The target, the low molecular weight protein-tyrosine-phosphatase YwlE from Clostridia: MPGILFICTGNTCRSSMAAAIARRLNEERGFNISIASAGLAAREGDPATAEAVQAVAEMGIELGDHRARRVTEEMIEDAELILTMTRAHKELLLYLYPAARDKTYTLKEYVRLEGGKNGEDYDIPDPIGGPLEVYRATASVLAELVGQALEKFVRDQKGTSA

The starting design, a 72-residue minibinder: QSKEELIKQILELLLKLGIIDESEVEVFEEGLKKKDVKGIFEVLIKLEEKPDSKNEKEADKLISLIAKLVKQ

Predicted starting complex, target first:
């Protein structure tokens, strides 16, 4: 049962890296968050791309055992927070699963809610088809944003108990 | 970008990727024009069934086009 569900298209690059980074940080910071990932059009069982595996391995993070999953209604219902990589992912996910409206954000949107600006790009670009350097840059951006997302999630959970 | 233009782009991409063939175009076009959930799921299922990993970048483009279509 995931506390946080990361979503992209294929679940082989962005959302798989985000979830692997989140699991590492969850362990390091002593949070007790359940982490999962899925794709809107994922082929079940696909491995993460070799470039994604290498990019996070350089950060000391294992991704080689990842197998892609297609998003299901059960996953959506079970998640406490859903974080998509792009606005297009968010819009399509909410069109298909409108009941998730109050718990679904893009990753950038979630960490920037108070500082958001009109016209600002809230998307994490797809590195697929690019060189390894692009995957490294994406992994670095994800590490920063995921770290902030976990801190915010934990704060929000404790704040609501009052 | 008209609804008709978006649907054309989606169908052309589905054909390019080999996800649908020419005989299937009318059925998918009708579903996209209605923008119903069943038609959208059918497109996603077809994309999922293709085994070619190089389609992943084009799949992200397809998701973006569909998101624009349903937003109208």
């Amino acid at each position: 049962m995931p506390g946080i569900l990361f979503i992209c298209t294929g679940n082989t690059c962005r959302s798989s890296m985000a979830a692997a980074i989140a699991r590492r940080l969850n362990e390091e910071r002593g949070f007790n968050i359940s982490i999962a990932s899925a794709g809107l059009a994922a082929r079940e069982g696909d491995p993460a791309t070799a470039e994604a595996v290498q990019a996070v391995a350089e950060m000391g993070i294992e991704l080689g055992d990842h197998r892609a999953r297609r998003v299901t209604e059960e996953m959506i219902e079970d998640a406490e927070l859903i974080l998509t990589m792009t606005r297009a992912h968010k819009e399509l996910l909410l069109y298909l699963y409108p009941a998730a409206r109050d718990k679904t954000y893009t990753l950038k949107e979630y960490v920037r809610l108070e500082g958001g600006k009109n016209g600002e790009d809230y998307d994490i670009p797809d590195p697929i088809g690019g060189p390894l350097e692009v995957y490294r840059a994406t992994a670095s951006v994800l590490a920063e944003l995921v770290g902030q997302a976990l801190e915010k999630f934990v704060r929000d959970q404790k704040g609501t108990s009052a | 970008q008209s609804k008709e233009e978006l649907i054309k782009q989606i169908l052309e991409l589905l054909l390019k990727l080999g996800i649908i063939d020419e005989s299937e175009v009318e059925v998918f076009e009708e579903g996209l024009k209605k923008k119903d959930v069943k038609g959208i799921f059918e497109v996603l299922i077809k994309l999922e069934e293709k085994p070619d990993s190089k389609n992943e970048k084009e799949a992200d483009k397809l998701i973006s086009l569909i998101a624009k279509l349903v937003k109208q």

The site on the target included a polar region around Thr9, Arg14, His89 and Asp126, loops bearing Ala41, Arg43, Arg70 and Ile128, and a hydrophobic patch of Leu92, Tyr95 and Leu96. The binder faced it mainly with helices 3 and 4. All structures and outcomes here were computed, and none came from an assay.

Each mutant was made from, and compared with, the working design, meaning the best so far. Residues below are the binder's unless assigned to the target.

## Mutant 1: Asp60Asn + Val70Trp

In helix 4, Asp60 had hydrogen-bonded to target Thr9 and His89 and formed a salt bridge with target Arg14, while Val70 rested on target Tyr95. The mutant was far inferior by the score. It could not be placed reliably, so lost charge and excess bulk were only possible explanations.

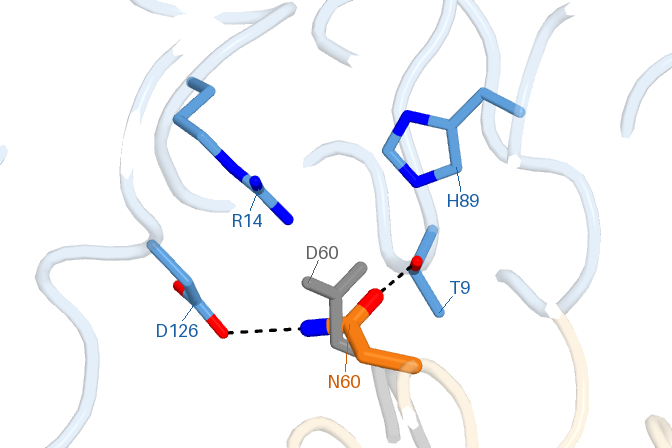
Asp60Asn, with the old side chain gray, the new one orange, and target Thr9, Arg14, His89 and Asp126 blue. These views use one predicted model apiece and draw its polar contacts as dashes; a bond that most other predictions lack is treated as absent in the text.

## Mutant 2: Ile63Arg + Lys71Val

Further along helix 4, Ile63 had lain against target Leu92, and Lys71 had paired with target Glu91. By the model, this mutant was much less likely to bind. No dependable binding mode emerged, perhaps because arginine brought charge into a hydrophobic contact.

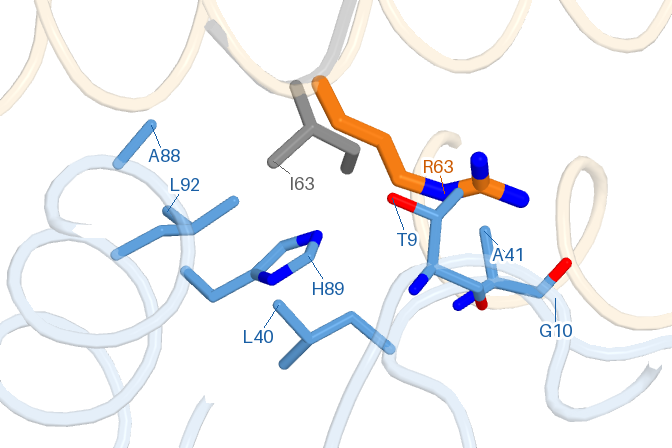
Ile63Arg, overlaid on the earlier pose, with target Thr9, Leu40, His89 and Leu92.

## Mutant 3: Glu56His + Asp60Tyr

Glu56 in helix 4 had hydrogen-bonded to target Thr12 and touched target Ile128, while Asp60 held the polar region. The pair underperformed badly in silico. His56 and Tyr60 only grazed target Asp126 and Thr86, respectively, suggesting that the rings could not replace the carboxylates' bonds.

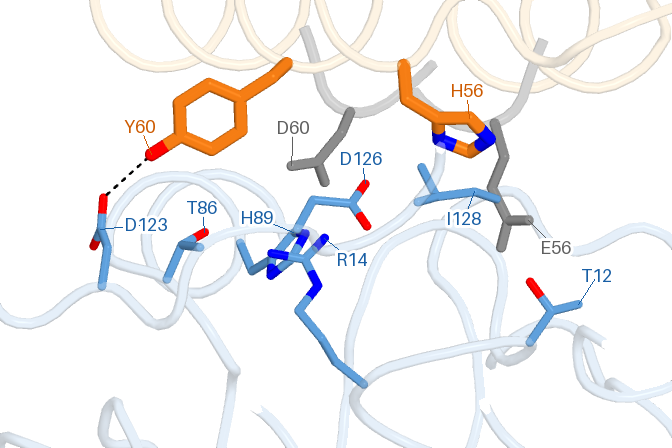
Glu56His + Asp60Tyr with target Thr12, Arg14, Thr86 and Asp126.

## Mutant 4: Val37Phe + Pro51Tyr

Val37 in helix 3 had brushed target Tyr95 and Leu96, and loop residue Pro51 had leaned on target Arg43. The change was computed to be unfavorable. Phe37 reached target Tyr95 and Tyr51 met target Gly10, but Ile40 left target Leu96. The larger rings may have shifted the binder.

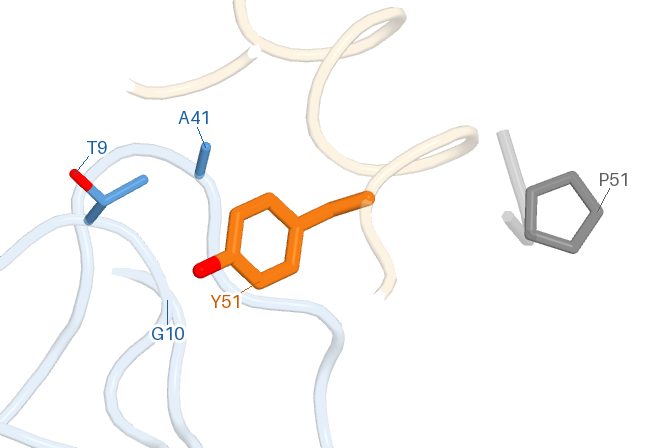
Pro51Tyr with target Thr9, Gly10 and Ala41, the old binder overlaid on the new pose.

## Mutant 5: Lys57Arg + Asp60Glu

In helix 4, Lys57 had rested on target Ile128, and Asp60 had bonded to target Thr9, Arg14 and His89. The score hardly moved, and the working design stayed. Arg57 made only light contact, while Glu60 kept all three bonds, so a longer acid apparently fitted.

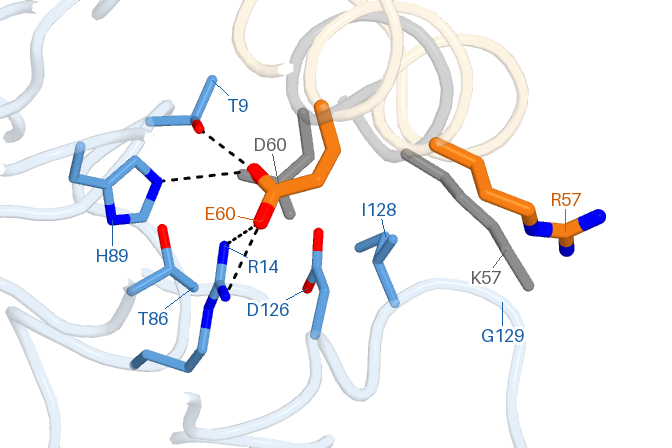
Lys57Arg + Asp60Glu with target Thr9, Arg14, His89 and Ile128.

## Mutant 6: Glu48Asp + Glu56Asp

Glu48 in helix 3 had touched target Ala42 and formed a salt bridge with target Arg70, while Glu56 bonded to target Thr12. Shortening both was inferior by the score. Asp48 met target Arg43 and the target's Glu44 backbone instead, and Asp56 kept only target Ile128. Lost reach was a plausible cause.

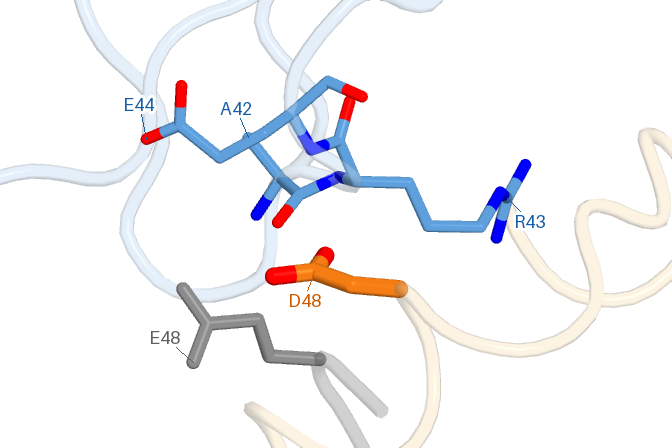
Glu48Asp with target Ala42, Arg43 and Glu44, the old binder overlaid on the new pose.

## Mutant 7: Ile45Asp + Glu48Gly

Ile45 in helix 3 had only skimmed target Arg70, the partner of Glu48. This mutant greatly outperformed the start in silico and became the working design. Asp45 took over the salt bridge, Gly48 lay lightly against the target's Ala41 to Arg43 loop, and Val37 and Ile40 settled onto target Tyr95. Moving the acid back one turn may have seated the helix better, though neither substitution was tried alone.

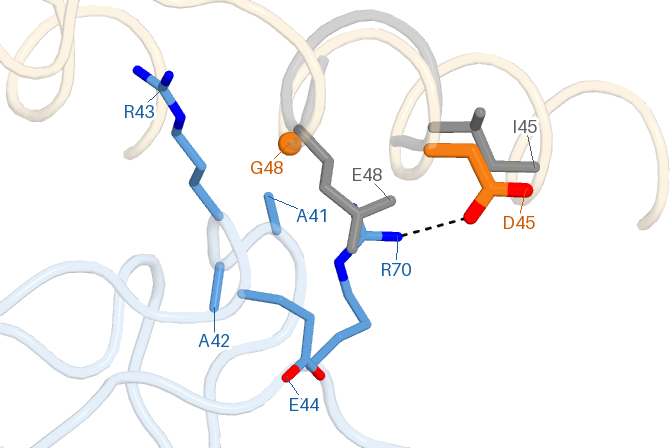
Ile45Asp + Glu48Gly with target Ala41, Ala42, Arg43 and Arg70.

## Mutant 8: Ile66Glu + Ala67Leu

In helix 4, Ile66 had covered target Leu92, and Ala67 had sat against target Ala88. The result was computed to be strongly unfavorable. Glu66 found no lasting partner, Leu67 met target Ala88 and Glu91, and Asp60 lost its bond to target His89. Lost hydrophobic cover or crowding could have been responsible.

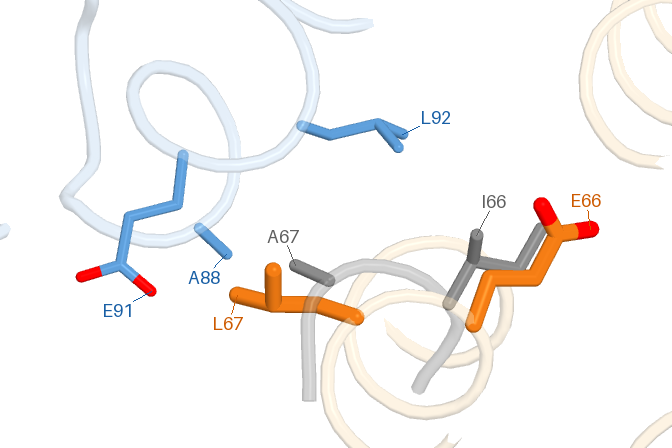
Ile66Glu + Ala67Leu with target Ala88, Glu91 and Leu92.

## Mutant 9: Leu44Pro + Ser53Gln

Leu44 in helix 3 had contacted target Leu92, and loop residue Ser53 had grazed target Asp46 and Ile128. The model made binding less likely. Pro44 merely brushed target Arg70, Gln53 had no stable contact, and Ile40 left the hydrophobic patch. Proline probably disturbed the helix.

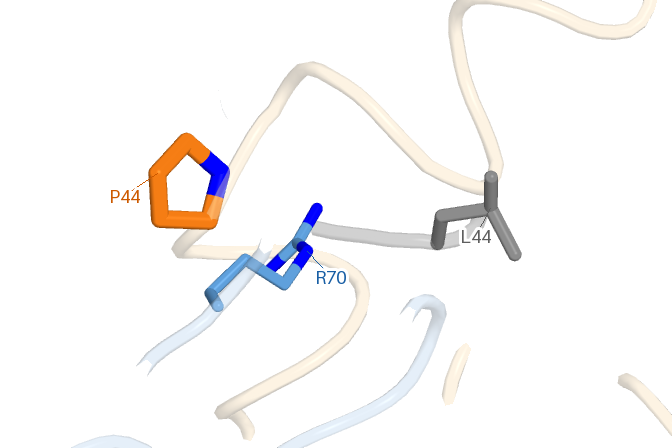
Leu44Pro with target Arg70, the old binder overlaid on the new pose.

## Mutant 10: Lys35Trp + Leu44Tyr

Loop residue Lys35 had bonded through its backbone to target Tyr95, while Leu44 touched target Leu92. By the score, the mutant was far inferior. Trp35 kept the backbone bond, but Tyr44 moved to target Ala41, and both Ile40 and Phe41 lost target Leu96. Tyrosine may have been too large for leucine's place.

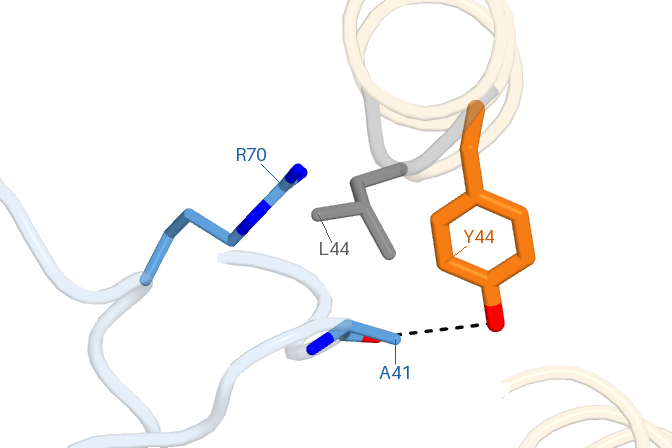
Leu44Tyr with target Ala41 and Arg70, the old binder overlaid on the new pose.

## Mutant 11: Glu56Ser + Asp60Trp

Glu56 had hydrogen-bonded to target Gly10 and Thr12, and Asp60 had engaged target Thr9, Arg14 and His89. In silico, the mutant underperformed severely. Ser56 made no persistent contact and Trp60 only glancing ones, again pointing to a need for acid at position 60.

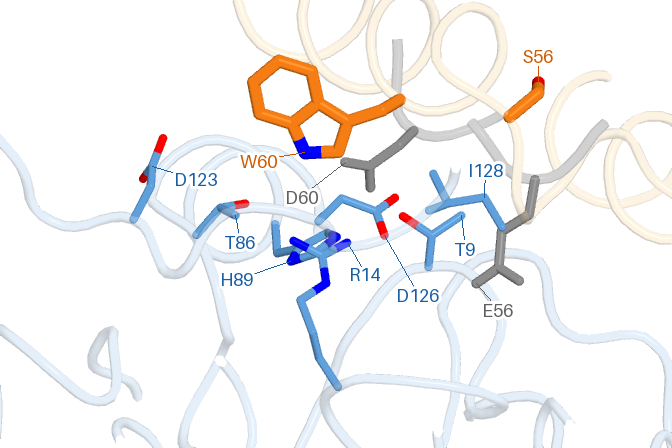
Glu56Ser + Asp60Trp with target Thr9, Arg14, Thr86 and His89.

## Mutant 12: Lys35Leu + Glu56Arg

Lys35 had bonded to target Tyr95, and Glu56 to target Gly10 and Thr12, near the like-charged target Asp126. Predicted binding was about equal, and neither substitution was kept. Leu35 preserved the backbone bond, while Arg56 formed a salt bridge with target Asp46, possibly offsetting the lost hydrogen bonds.

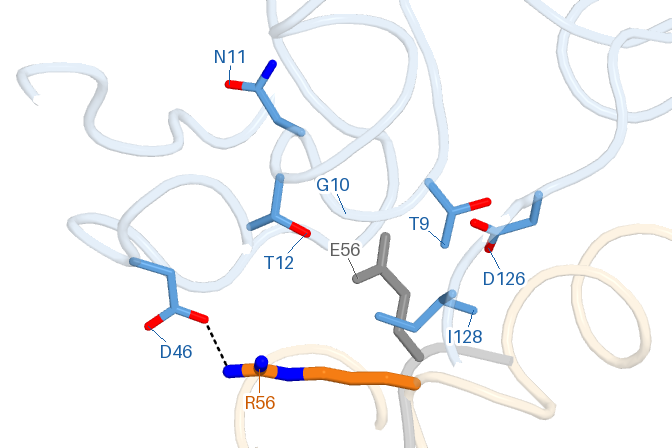
Glu56Arg with target Gly10, Thr12, Asp46 and Asp126.

## Mutant 13: Gly48Ala + Glu49Met

In helix 3, Gly48 had skimmed target Ala41 to Arg43, and Glu49 had lacked a regular partner. The change was computed to be neutral and was not adopted. Ala48 rested on target Ala41 and Met49 grazed target Arg43, but Val37 and Ile40 left target Tyr95. Gains and losses perhaps cancelled.

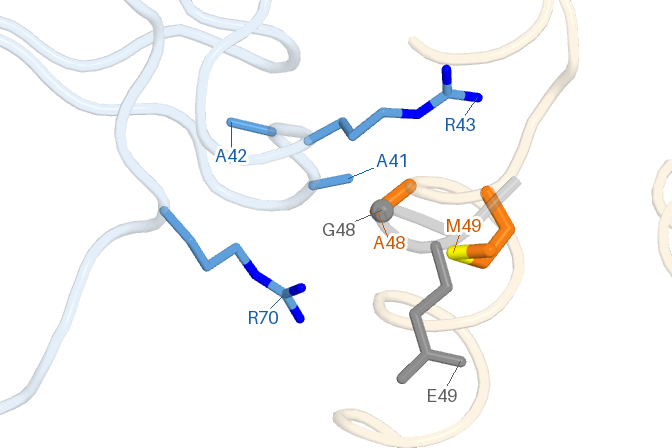
Gly48Ala + Glu49Met with target Ala41, Ala42, Arg43 and Arg70.

## Mutant 14: Pro51Ala + Ser53Glu

In the loop, Pro51 had made a backbone hydrogen bond to target Arg43, and Ser53 had brushed target Asp46 and Ile128. Superior by the score, this mutant became the working design. Ala51 kept the bond, Glu53 lay against target Thr49 and Ile128, and Lys57 gained a bond to the target's Ile128 backbone. These contacts may have outweighed repulsion from target Glu51 and the loss of Glu56's bond to target Thr12.

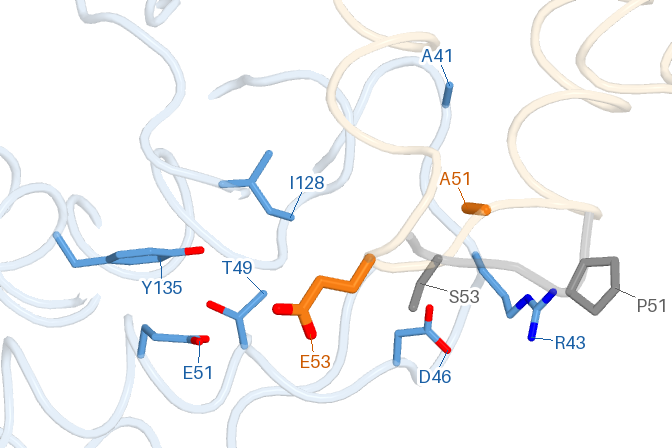
Pro51Ala + Ser53Glu with target Arg43, Thr49, Glu51 and Ile128.

## Mutant 15: Gly48Glu + Glu53Ala

Gly48 had lightly touched the target's Ala41 loop, while Glu53 rested on target Thr49 and Ile128. The mutant was less likely to bind, by the model. Glu48 regained its salt bridge with target Arg70, but Leu44 lost target Leu92 and Ala53 scarcely reached target Ile128. The restored bridge apparently could not repay the lost packing.

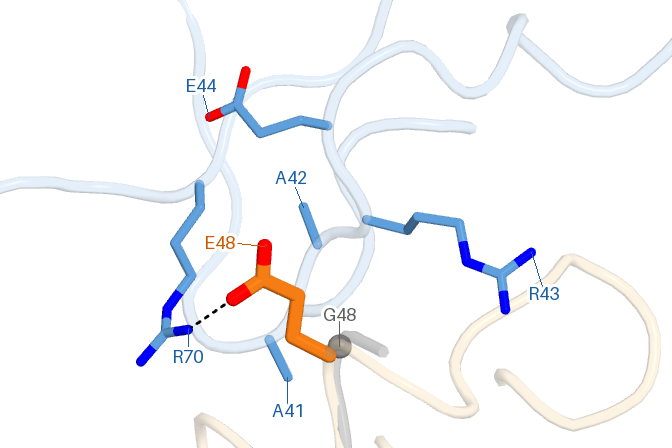
Gly48Glu with target Ala42, Arg43 and Arg70.

## Mutant 16: Val37Leu + Glu49Ala

Val37 had contacted target Tyr95, and Glu49's backbone had bonded to target Arg43. The mutant roughly tied in silico, leaving the working design unchanged. Ala49 only brushed target Arg43, and Leu37 gained target Leu96 as Ile40 lost it, seemingly an even trade.

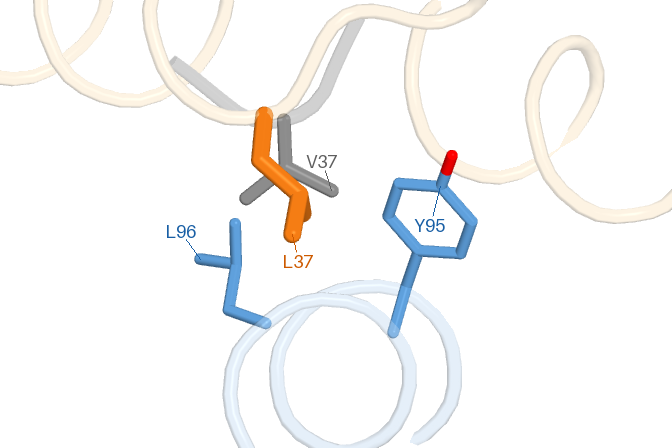
Val37Leu with target Tyr95 and Leu96.

## Mutant 17: Gly48Gln + Lys71Arg

Gly48 had bordered the target's Ala41 loop, and Lys71 had sat near the like-charged target Arg87. The pair was computed to be highly unfavorable. Neither new residue held a contact, Leu44 lost target Leu92, and Glu53's packing and Lys57's hydrogen bond with target Ile128 disappeared. Glutamine may have displaced helix 3, but the contacts did not identify the cause.

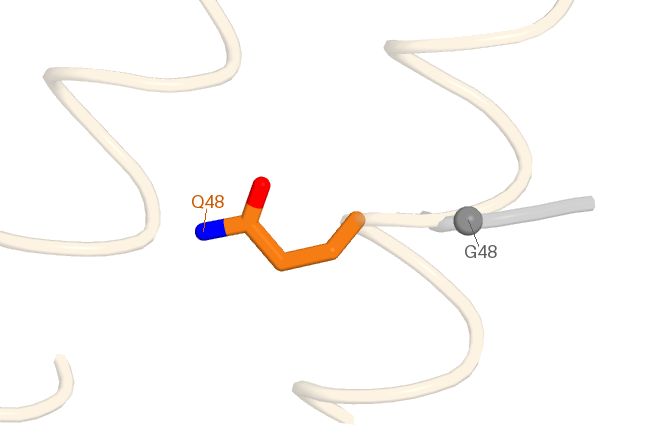
Gly48Gln, with the old binder overlaid on the new pose and no target residue near enough to draw.

## The final design

Mutant 14 was the best overall, carrying Ile45Asp + Glu48Gly + Pro51Ala + Ser53Glu. It was far superior to the start by the score, with a confidently predicted interface.

Its sequence: QSKEELIKQILELLLKLGIIDESEVEVFEEGLKKKDVKGIFEVLDKLGEKADEKNEKEADKLISLIAKLVKQ

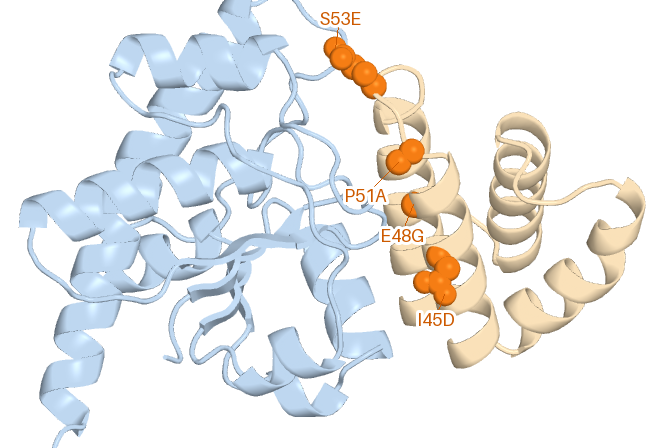
The final complex, with the target pale blue, the binder pale orange and the changed side chains as orange spheres.

## What this target wants

Substitutions came in pairs, so preferences at single positions were inferences. The predictions favored an acid at binder position 60, Asp or Glu, facing target Thr9, Arg14 and His89. They also favored Asp45 against target Arg70 together with a small residue, Gly or Ala, at 48, and Ala51 with Glu53, which reached target Thr49 and Ile128.

The preferred models covered the target's Leu92, Tyr95 and Leu96 patch with hydrophobic side chains at binder positions 37, 40, 41, 44, 63, 66 and 70, and kept Ala67 against target Ala88. Positions 35 and 49 tolerated change, and 56 accepted arginine.

The predictions argued against neutral or aromatic residues at 60, charge at 63 or 66, proline or tyrosine at 44, and long side chains at 48 once Asp45 was present.